Scientist: The target is a DinB-like domain-containing protein, and the binder is a nanobody, numbered sequentially along its chain.

Target: MYVAGRAHWKITLDDPKVLRVALYIREIGALTPPTNPEIPLLEPGTDVWPVWARPRSVERPLALSREERGSASIGWVRWWNHLLAVGATAWGELTDPRLNPFTATPELRRLLSHHLADAMEWATATADDPRFWRDLRAPGARLRSLVDGMEQERGRMARPFSLRVTTIPVAGKRVWRLGDDHLLVTHTLLHDDEIMVDWLRSVVRDLM

Starting nanobody: EVQLVESGGGLVQAGGSLRLSCVASGITLRNRVVAWYRQPPGNERDWVATILGRDTYYADSVKGRFTVSRDNAKNTLYLQMNSLEPEDTATYYCWDLRTKIWGQGTLVTVSS

This is the structural model for those sequences.
């Protein structure tokens, strides 16, 4: 997590491992969750991961029928929306030895029971590795400079505001608006200087 | 064979401190997801804390009082417990997510 700001405004950048775990589970289970808008696959994809980033025990994925994958996909959307709401506090639920919080979604629970250790170890091993993911300091500094520049252009300080920016390692350059002050963005968009500046200038202007 | 062995429990006065250890053998704790749980007398097991890589997560009831740490060279997980309250009285267990193995537990009794 990185906090960019001044005394009167704050932008919080977050790259939560719990969302990476959920995205891994979606891919290893071959789930097709009905999200709107859709959430692209992990990038880089699991089929091209270098040896050092591959979980060591992915040799026997849990085999699910088409019907079971459908039910697990619906369960996954419920889980995803929950993770977006509660963030890191979900770790107690995921480390429940019986996965009791998932009894209402038994197909997802079975998939988690089989793959969660791999998903968490992958998320841990890759989250802070610059060969795999870029850190949030550079984009955080650019966001600060953007707001400073907008204040100079207007000749006055921004109104107090708070914005949460959550990033996920999926393909494409996409943004989802989760609420008035909460955005979900792809890693590639967050690190694209030209597109990120243009896009966020509009959003931050609305908040100022 | 994979084993987790907890130690450091005992009797302590309210407001006191204890440090629990969980020593692993048969597995390497580096990069593993390991959690502390506790079971109060006559009750179900409650989540206390989880360590995931460099990140630590705590139940609300222990935030600010308990700290999890890991010493990879000693293959040991620690739970530093400060400002202990009688409600913290329990048998404390460590648990490894991948193997789903529990330690045998260490009893902590906090007296008034």
């Amino acid at each position: 997590m990185y906090v960019a700001g001044r005394a009167h405004w704050k932008i919080t950048l977050d790259d939560p491992k719990v969302l990476r775990v959920a995205l891994y589970i979606r891919e290893i289970g071959a789930l097709t969750p009905p999200t709107n808008p859709e959430i692209p696959l992990l990038e880089p994809g699991t089929d091209v991961w270098p040896v050092w980033a591959r979980p060591r025990s992915v040799e026997r994925p849990l085999a699910l029928s088409r019907e079971e994958r459908g039910s697990a996909s619906i369960g996954w959307v419920r889980w995803w929306n929950h993770l977006l709401a509660v963030g890191a506090t979900a770790w107690g639920e995921l480390t429940d030895p019986r996965l009791n919080p998932f009894t209402a979604t038994p197909e997802l629970r079975r998939l988690l029971s089989h793959h969660l250790a791999d998903a968490m170890e992958w998320a841990t091993a890759t989250a802070d590795d610059p060969r795999f993911w870029r850190d949030l300091r550079a984009p955080g500094a650019r966001l600060r400079s953007l707001v400073d520049g907008m204040e100079q252009e207007r000749g006055r300080m921004a109104r107090p505001f708070s914005l949460r920016v959550t990033t996920i390692p999926v393909a494409g350059k996409r943004v989802w608006r989760l609420g008035d002050d909460h955005l979900l963005v792809t890693h590639t968009l967050l690190h694209d200087d030209e597109i990120m500046v243009d896009w966020l200038r509009s959003v931050v202007r609305d908040l100022m | 064979e994979v084993q987790l062995v907890e130690s450091g429990g005992g009797l302590v006065q309210a407001g006191g401190s204890l440090r629990l250890s969980c020593v692993a053998s048969g597995i390497t704790l580096r990069n593993r997801v390991v959690a502390w749980y506790r079971q109060p007398p006559g009750n179900e097991r409650d989540w206390v804390a989880t360590i995931l890589g460099r990140d630590t997560y705590y139940a609300d009831s222990v935030k600010g009082r308990f700290t999890v740490s890991r010493d990879n060279a000693k293959n040991t997980l620690y739970l530093q417990m400060n400002s202990l309250e009688p409600e913290d009285t329990a048998t404390y267990y460590c648990w490894d997510l991948r193997t789903k193995i529990w330690g045998q537990g260490t009893l902590v009794t906090v007296s008034s």

Colleague: All structures and shifts in binding here are computed predictions, unconfirmed by measurement.

Scientist: Take Val33Ile in CDR1, Tyr57Gly in CDR2 and Leu97Ala in CDR3. Val33 rests on target Met120, Tyr57 on Trp91, and Leu97 on Leu116, Ala117 and Met120. Does this variant outperform the start?

Colleague: No, it is predicted to bind far worse. Ile33 reaches target Ala117 and Glu121, but Gly57 and Ala97 only graze the surface. The nanobody shifts, and its Tyr37 loses its backbone hydrogen bonds to the target. Removing two large hydrophobic side chains probably costs too much.

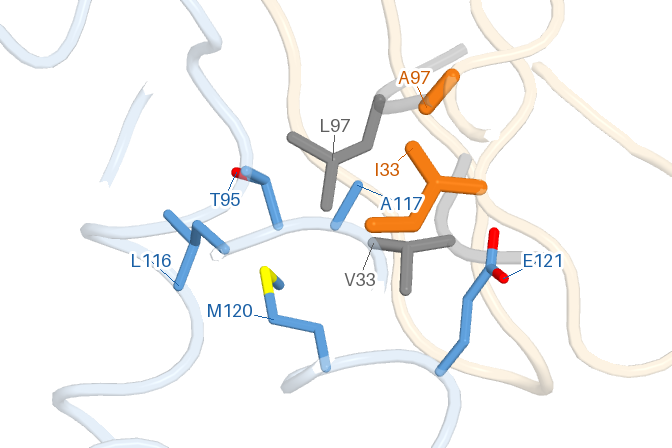
Val33Ile and Leu97Ala near target Leu116, Ala117, Met120 and Glu121, with old side chains gray, new ones orange and target residues blue. Only one of the repeated predictions is pictured each time, with dashes for its possible hydrogen bonds; a bond that most other predictions lack is treated as absent in the text.

Scientist: Asp55 in CDR2 forms a salt bridge with target Lys17. Your verdict on Asp55Tyr: tighter, looser or the same?

Colleague: About the same, as modelled, so we keep the start. Tyr55 lies against target Lys17 and Ala127 and hydrogen-bonds to Asp128, perhaps offsetting the lost bridge.

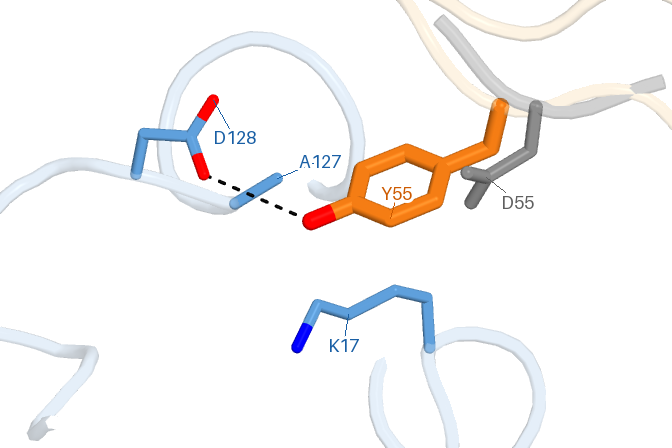
Asp55Tyr with target Lys17, Ala127 and Asp128.

Scientist: Which way would Val33Met, Tyr57Phe and Arg98Lys move binding? Val33 and Tyr57 touch target Met120 and Trp91, while Arg98 in CDR3 bridges to Asp118 and Glu121.

Colleague: Sharply downward, in the prediction. No reliable binding arrangement emerges. Lysine keeps the charge but may span two carboxylates less well than arginine, though any of the changes could be responsible.

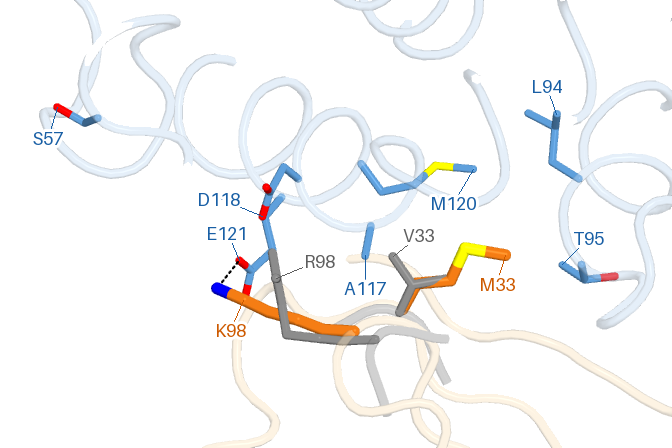
Arg98Lys and Val33Met near target Asp118, Met120 and Glu121.

Scientist: With Val33Glu, Tyr57Phe and Trp95Phe, is binding tightened or loosened? The first two sites meet target Met120 and Trp91, and Trp95 in CDR3 covers target Thr95 and Pro97.

Colleague: Greatly loosened, by the look of the model, which cannot place the nanobody with confidence. A charge beside methionine and smaller aromatic side chains could each hurt.

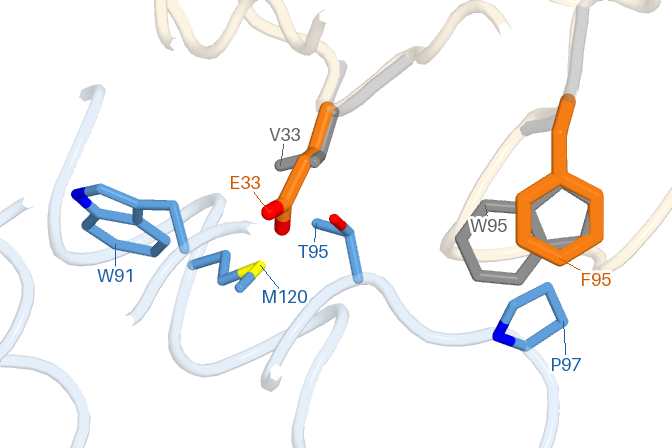
Val33Glu and Trp95Phe laid onto the earlier pose, near target Thr95, Pro97 and Met120.

Scientist: Do Asp55Gln, Leu97Ile and Arg98Leu beat the start? Asp55 pairs with target Lys17, Leu97 sits on Leu116, Ala117 and Met120, and Arg98 pairs with Asp118 and Glu121.

Colleague: No, predicted binding is much poorer, and the docking is uncertain. Neither glutamine nor leucine can form those salt bridges, which may explain it.

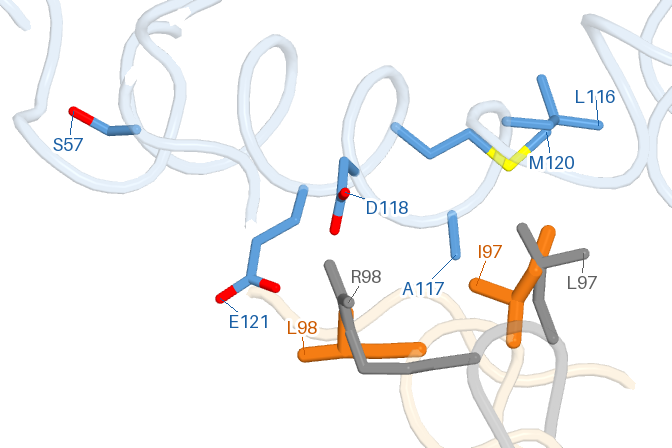
Leu97Ile and Arg98Leu near target Leu116, Asp118, Met120 and Glu121.

Scientist: What is the verdict on Arg32His, Leu52Met and Asp55Tyr? Arg32 in CDR1 grazes target Glu121, Leu52 in CDR2 touches Trp91 and Met120, and Asp55 bridges to Lys17.

Colleague: Tighter, by prediction, and this becomes the working design. His32 still only grazes the target, Met52 adds contact with Lys17, and Tyr55 again meets Lys17, Ala127 and Asp128. Flexible methionine may fit this surface well. Asp55Tyr alone made little difference, so the gain seems to need at least one companion.

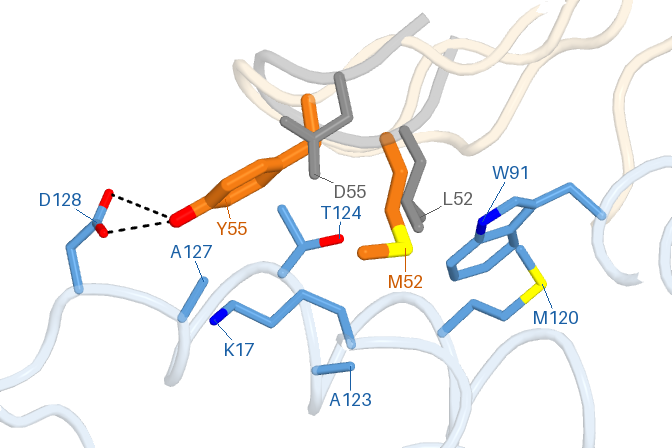
Leu52Met and Asp55Tyr with target Lys17, Trp91, Met120, Ala127 and Asp128.

Scientist: Tyr58 in CDR2 just brushes target Ala88. Where does Tyr58Phe take binding?

Colleague: Upward, as computed, so it joins the working design. Phe58 also just brushes Ala88. Small contacts come and go elsewhere, but they don't clearly explain why dropping the hydroxyl helps.

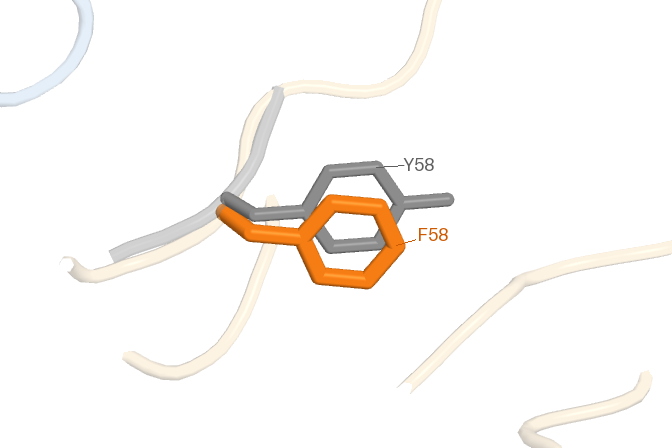
Tyr58Phe, with no target residue close enough to draw.

Scientist: Do His32Asn, Val34Met and Tyr55Asp tighten or loosen it? His32 skims target Glu121, Val34 in CDR1 has no lasting contact, and Tyr55 meets Ala127 and Asp128.

Colleague: They are expected to loosen it greatly. Asp55 regains target Lys17, Asn32 and Met34 make no stable contact, and Met52 loses target Thr124. Aspartate served about as well as tyrosine earlier, so I suspect the CDR1 changes, perhaps through altered loop shape.

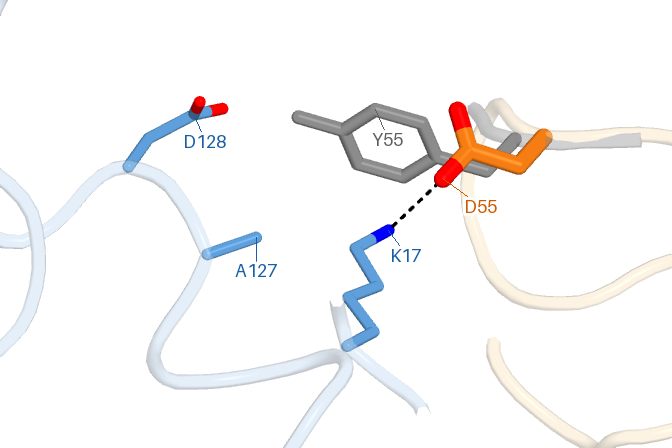
Tyr55Asp with target Lys17, Ala127 and Asp128.

Scientist: Do Thr50Ser, Tyr55Leu and Leu97Met outperform the working design? Thr50 in CDR2 touches target Trp91 and hydrogen-bonds to Thr95, Tyr55 bonds to Asp128, and Leu97 covers Leu116, Ala117 and Met120.

Colleague: No, the variant falls far behind in predicted binding. Ser50 keeps the hydrogen bond but loses target Trp91, Leu55 loses its hold on the target, and Met97 adds target Thr95. Leucine offers nothing polar to Lys17 or Asp128, which is one plausible cost.

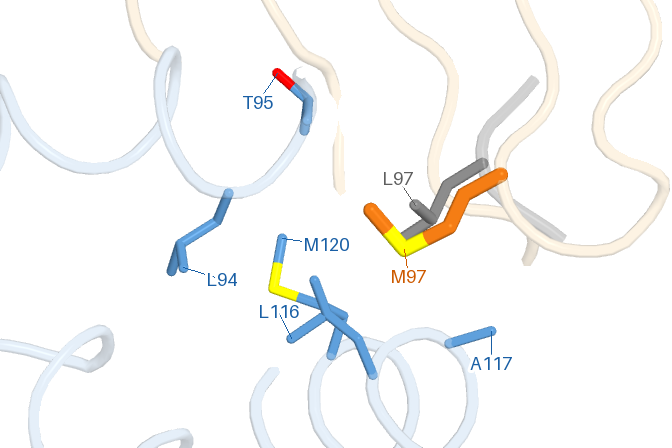
Leu97Met with target Thr95, Leu116, Ala117 and Met120.

Scientist: Tighter, looser or the same for Thr50Glu, Tyr55Phe and Tyr57Leu? Thr50 and Tyr55 hydrogen-bond to target Thr95 and Asp128 respectively, and Tyr57 leans on Trp91.

Colleague: Much looser, says the model, with no dependable placement. Glutamate may crowd threonine's spot, phenylalanine lacks the bonding hydroxyl, and leucine gives up an aromatic contact. Their effects can't be separated.

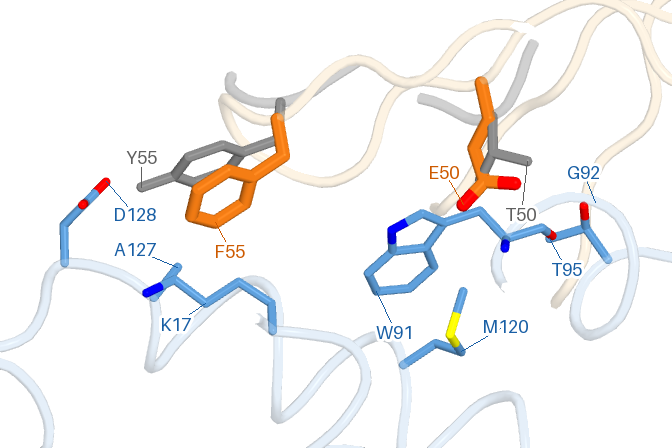
Tyr55Phe and Thr50Glu laid onto the earlier pose, near target Trp91, Thr95 and Asp128.

Scientist: In what direction, if any, do Thr28Ile, Val33Thr and Thr56Ser move binding? Val33 rests on target Met120, while Thr28 in CDR1 and Thr56 in CDR2 make no lasting contact.

Colleague: Upward, in the prediction, and all three enter the working design. Thr33, similar in shape to valine, keeps target Met120, and Ile28 and Ser56 stay clear of the target. Tyr55 regains target Lys17 while Arg98 packs less against Glu121, leaving the gain largely unexplained.

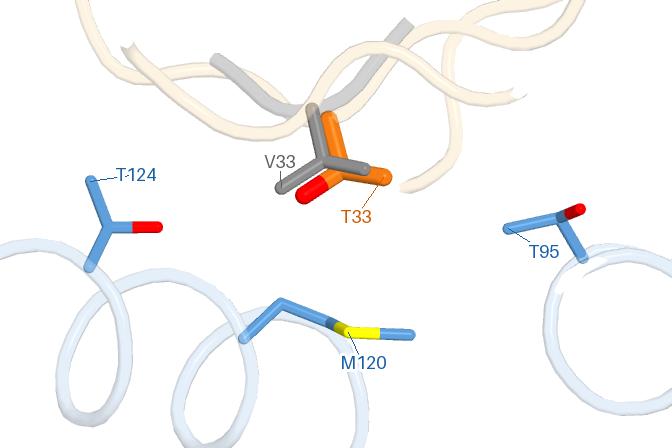
Val33Thr with target Thr95, Met120 and Thr124.

Scientist: Is binding tightened or loosened by Thr50Lys, Tyr57Asn and Arg98Trp? Thr50 bonds to target Thr95, Tyr57 touches Trp91, and Arg98 bridges to Asp118 and Glu121.

Colleague: Severely loosened, going by the model, which finds no convincing complex. Tryptophan cannot balance the acidic pair, asparagine covers less surface, and lysine may be too long. All could contribute.

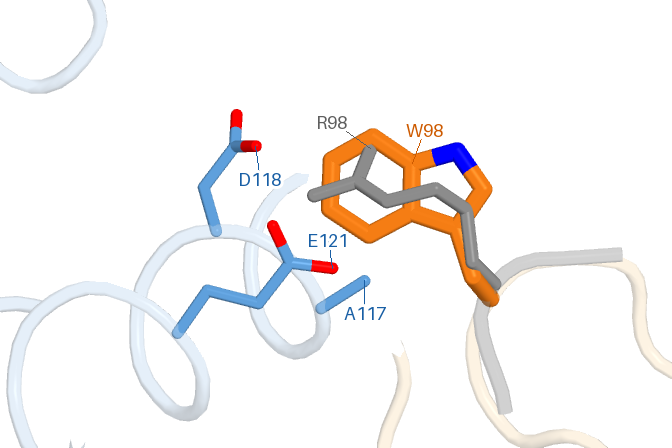
Arg98Trp laid onto the earlier pose, near target Ala117, Asp118 and Glu121.

Scientist: Do Met52Leu, Tyr55Asp and Thr99Ser do better than the working design? Met52 spans target Lys17, Trp91, Met120, Ala123 and Thr124. Tyr55 meets Lys17, Ala127 and Asp128, and Thr99 in CDR3 has no stable contact.

Colleague: No, they are predicted to perform alike, so the working design stands. Leu52 loses target Ala123 and Thr124, Asp55 restores the Lys17 salt bridge, and Ser99 stays clear. The bridge may compensate for lost packing, and neither Met52 nor Tyr55 seems essential.

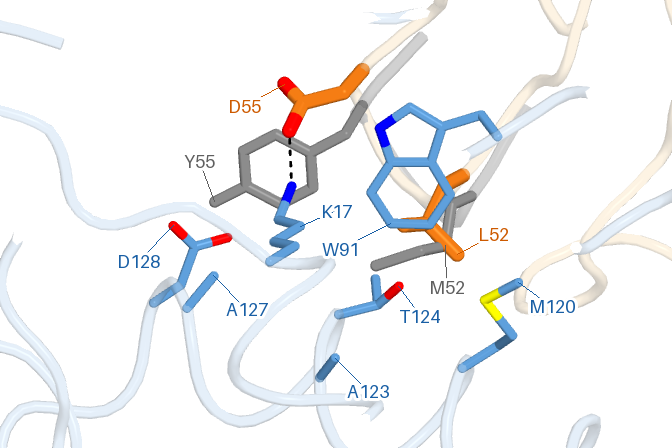
Met52Leu and Tyr55Asp with target Lys17, Trp91, Met120, Thr124 and Asp128.

Scientist: And your verdict on Thr33Ala, Leu97Ile and Arg98Lys? Thr33 touches target Met120, Leu97 covers Leu116, Ala117 and Met120, and Arg98 pairs with Asp118 and Glu121.

Colleague: Far looser, as computed, with no trustworthy pose. The changes look mild, but together they may disturb both the packing around target Met120 and the neighboring salt bridges.

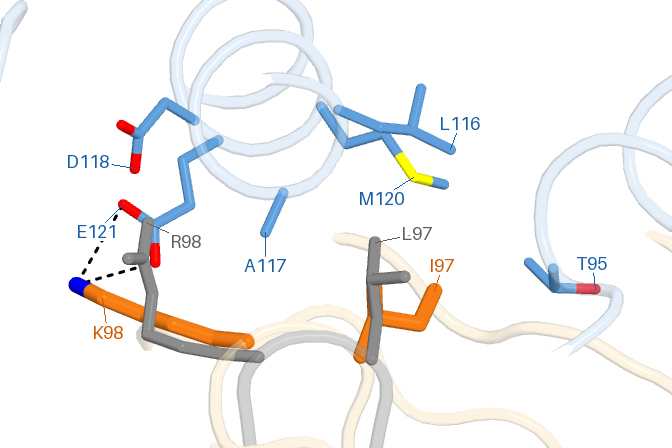
Leu97Ile and Arg98Lys near target Leu116, Asp118, Met120 and Glu121.

Scientist: Trp95 lies against target Thr95 and Pro97. Which way does Trp95Met move binding?

Colleague: Steeply downward, by prediction, and the nanobody no longer docks convincingly. This change stands alone, so the tryptophan matters. Its broad ring probably offers a platform that neither methionine nor the smaller phenylalanine tried earlier can match.

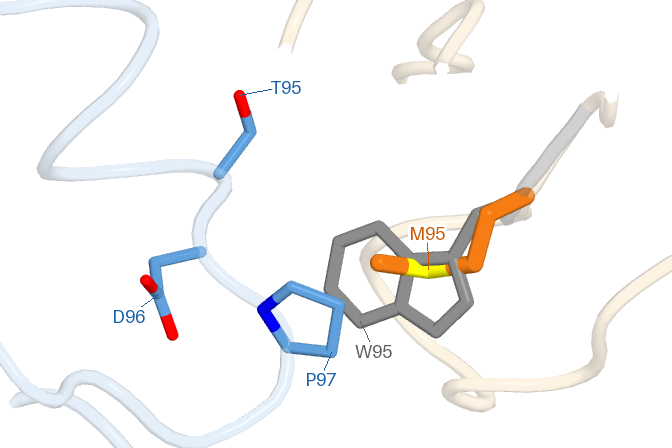
Trp95Met laid onto the earlier pose, near target Thr95, Asp96 and Pro97.

Scientist: Do Met52Ile, Gly53Ser and Lys100Asn tighten or loosen binding? Met52 covers the target patch around Trp91 and Met120, Gly53 in CDR2 skims Thr124, and Lys100 in CDR3 hydrogen-bonds to the Ser113 backbone.

Colleague: They loosen it heavily in the model, leaving the arrangement unresolved. Isoleucine branches nearer the backbone than leucine or methionine, serine may constrain the loop, and asparagine may not reach target Ser113. No single cause is isolated.

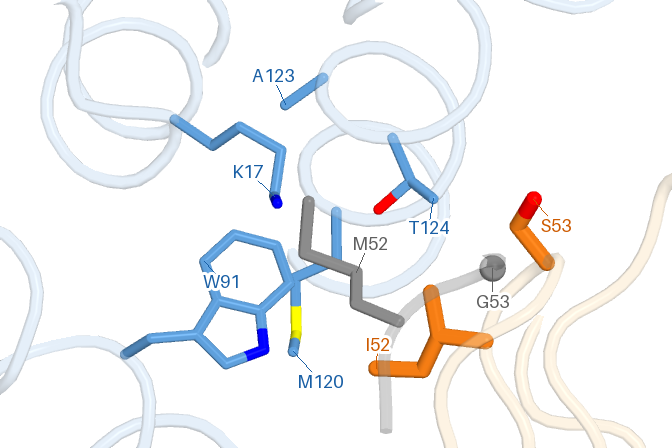
Met52Ile and Gly53Ser near target Trp91, Met120, Ala123 and Thr124.

Scientist: Which design is best overall?

Colleague: The one carrying Thr28Ile, Arg32His, Val33Thr, Leu52Met, Asp55Tyr, Thr56Ser and Tyr58Phe. It is predicted to bind far better than the start, with a confidently modelled interface.

Final nanobody: EVQLVESGGGLVQAGGSLRLSCVASGIILRNHTVAWYRQPPGNERDWVATIMGRYSYFADSVKGRFTVSRDNAKNTLYLQMNSLEPEDTATYYCWDLRTKIWGQGTLVTVSS

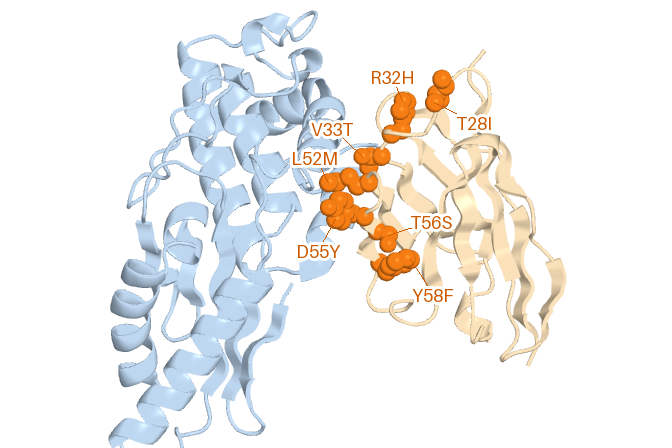
The whole final complex, with the target pale blue, the binder pale orange and side chains that differ from the start as orange spheres.

Scientist: So what does this target want from a binder?

Colleague: The predictions favor hydrophobic cover with well-placed polar partners. Binder Trp95, helped by framework Tyr37 and Trp102, covers target Pro97, and Thr50 hydrogen-bonds to target Thr95. Binder Trp47, Tyr57 and methionine or leucine at 52 meet target Trp91, while Leu97 and a compact threonine or valine at 33 meet Met120.

On the polar side, they favor binder Arg98 facing target Asp118 and Glu121, and retain Arg54 at Asp128 and Lys100 at Ser113. Binder position 55 accepts aspartate for target Lys17 or tyrosine for Asp128, and phenylalanine is preferred at 58.

They argue against replacing binder Trp95, and against disturbing positions 50, 57, 97 and 98, even conservatively, though those four were only ever changed alongside others.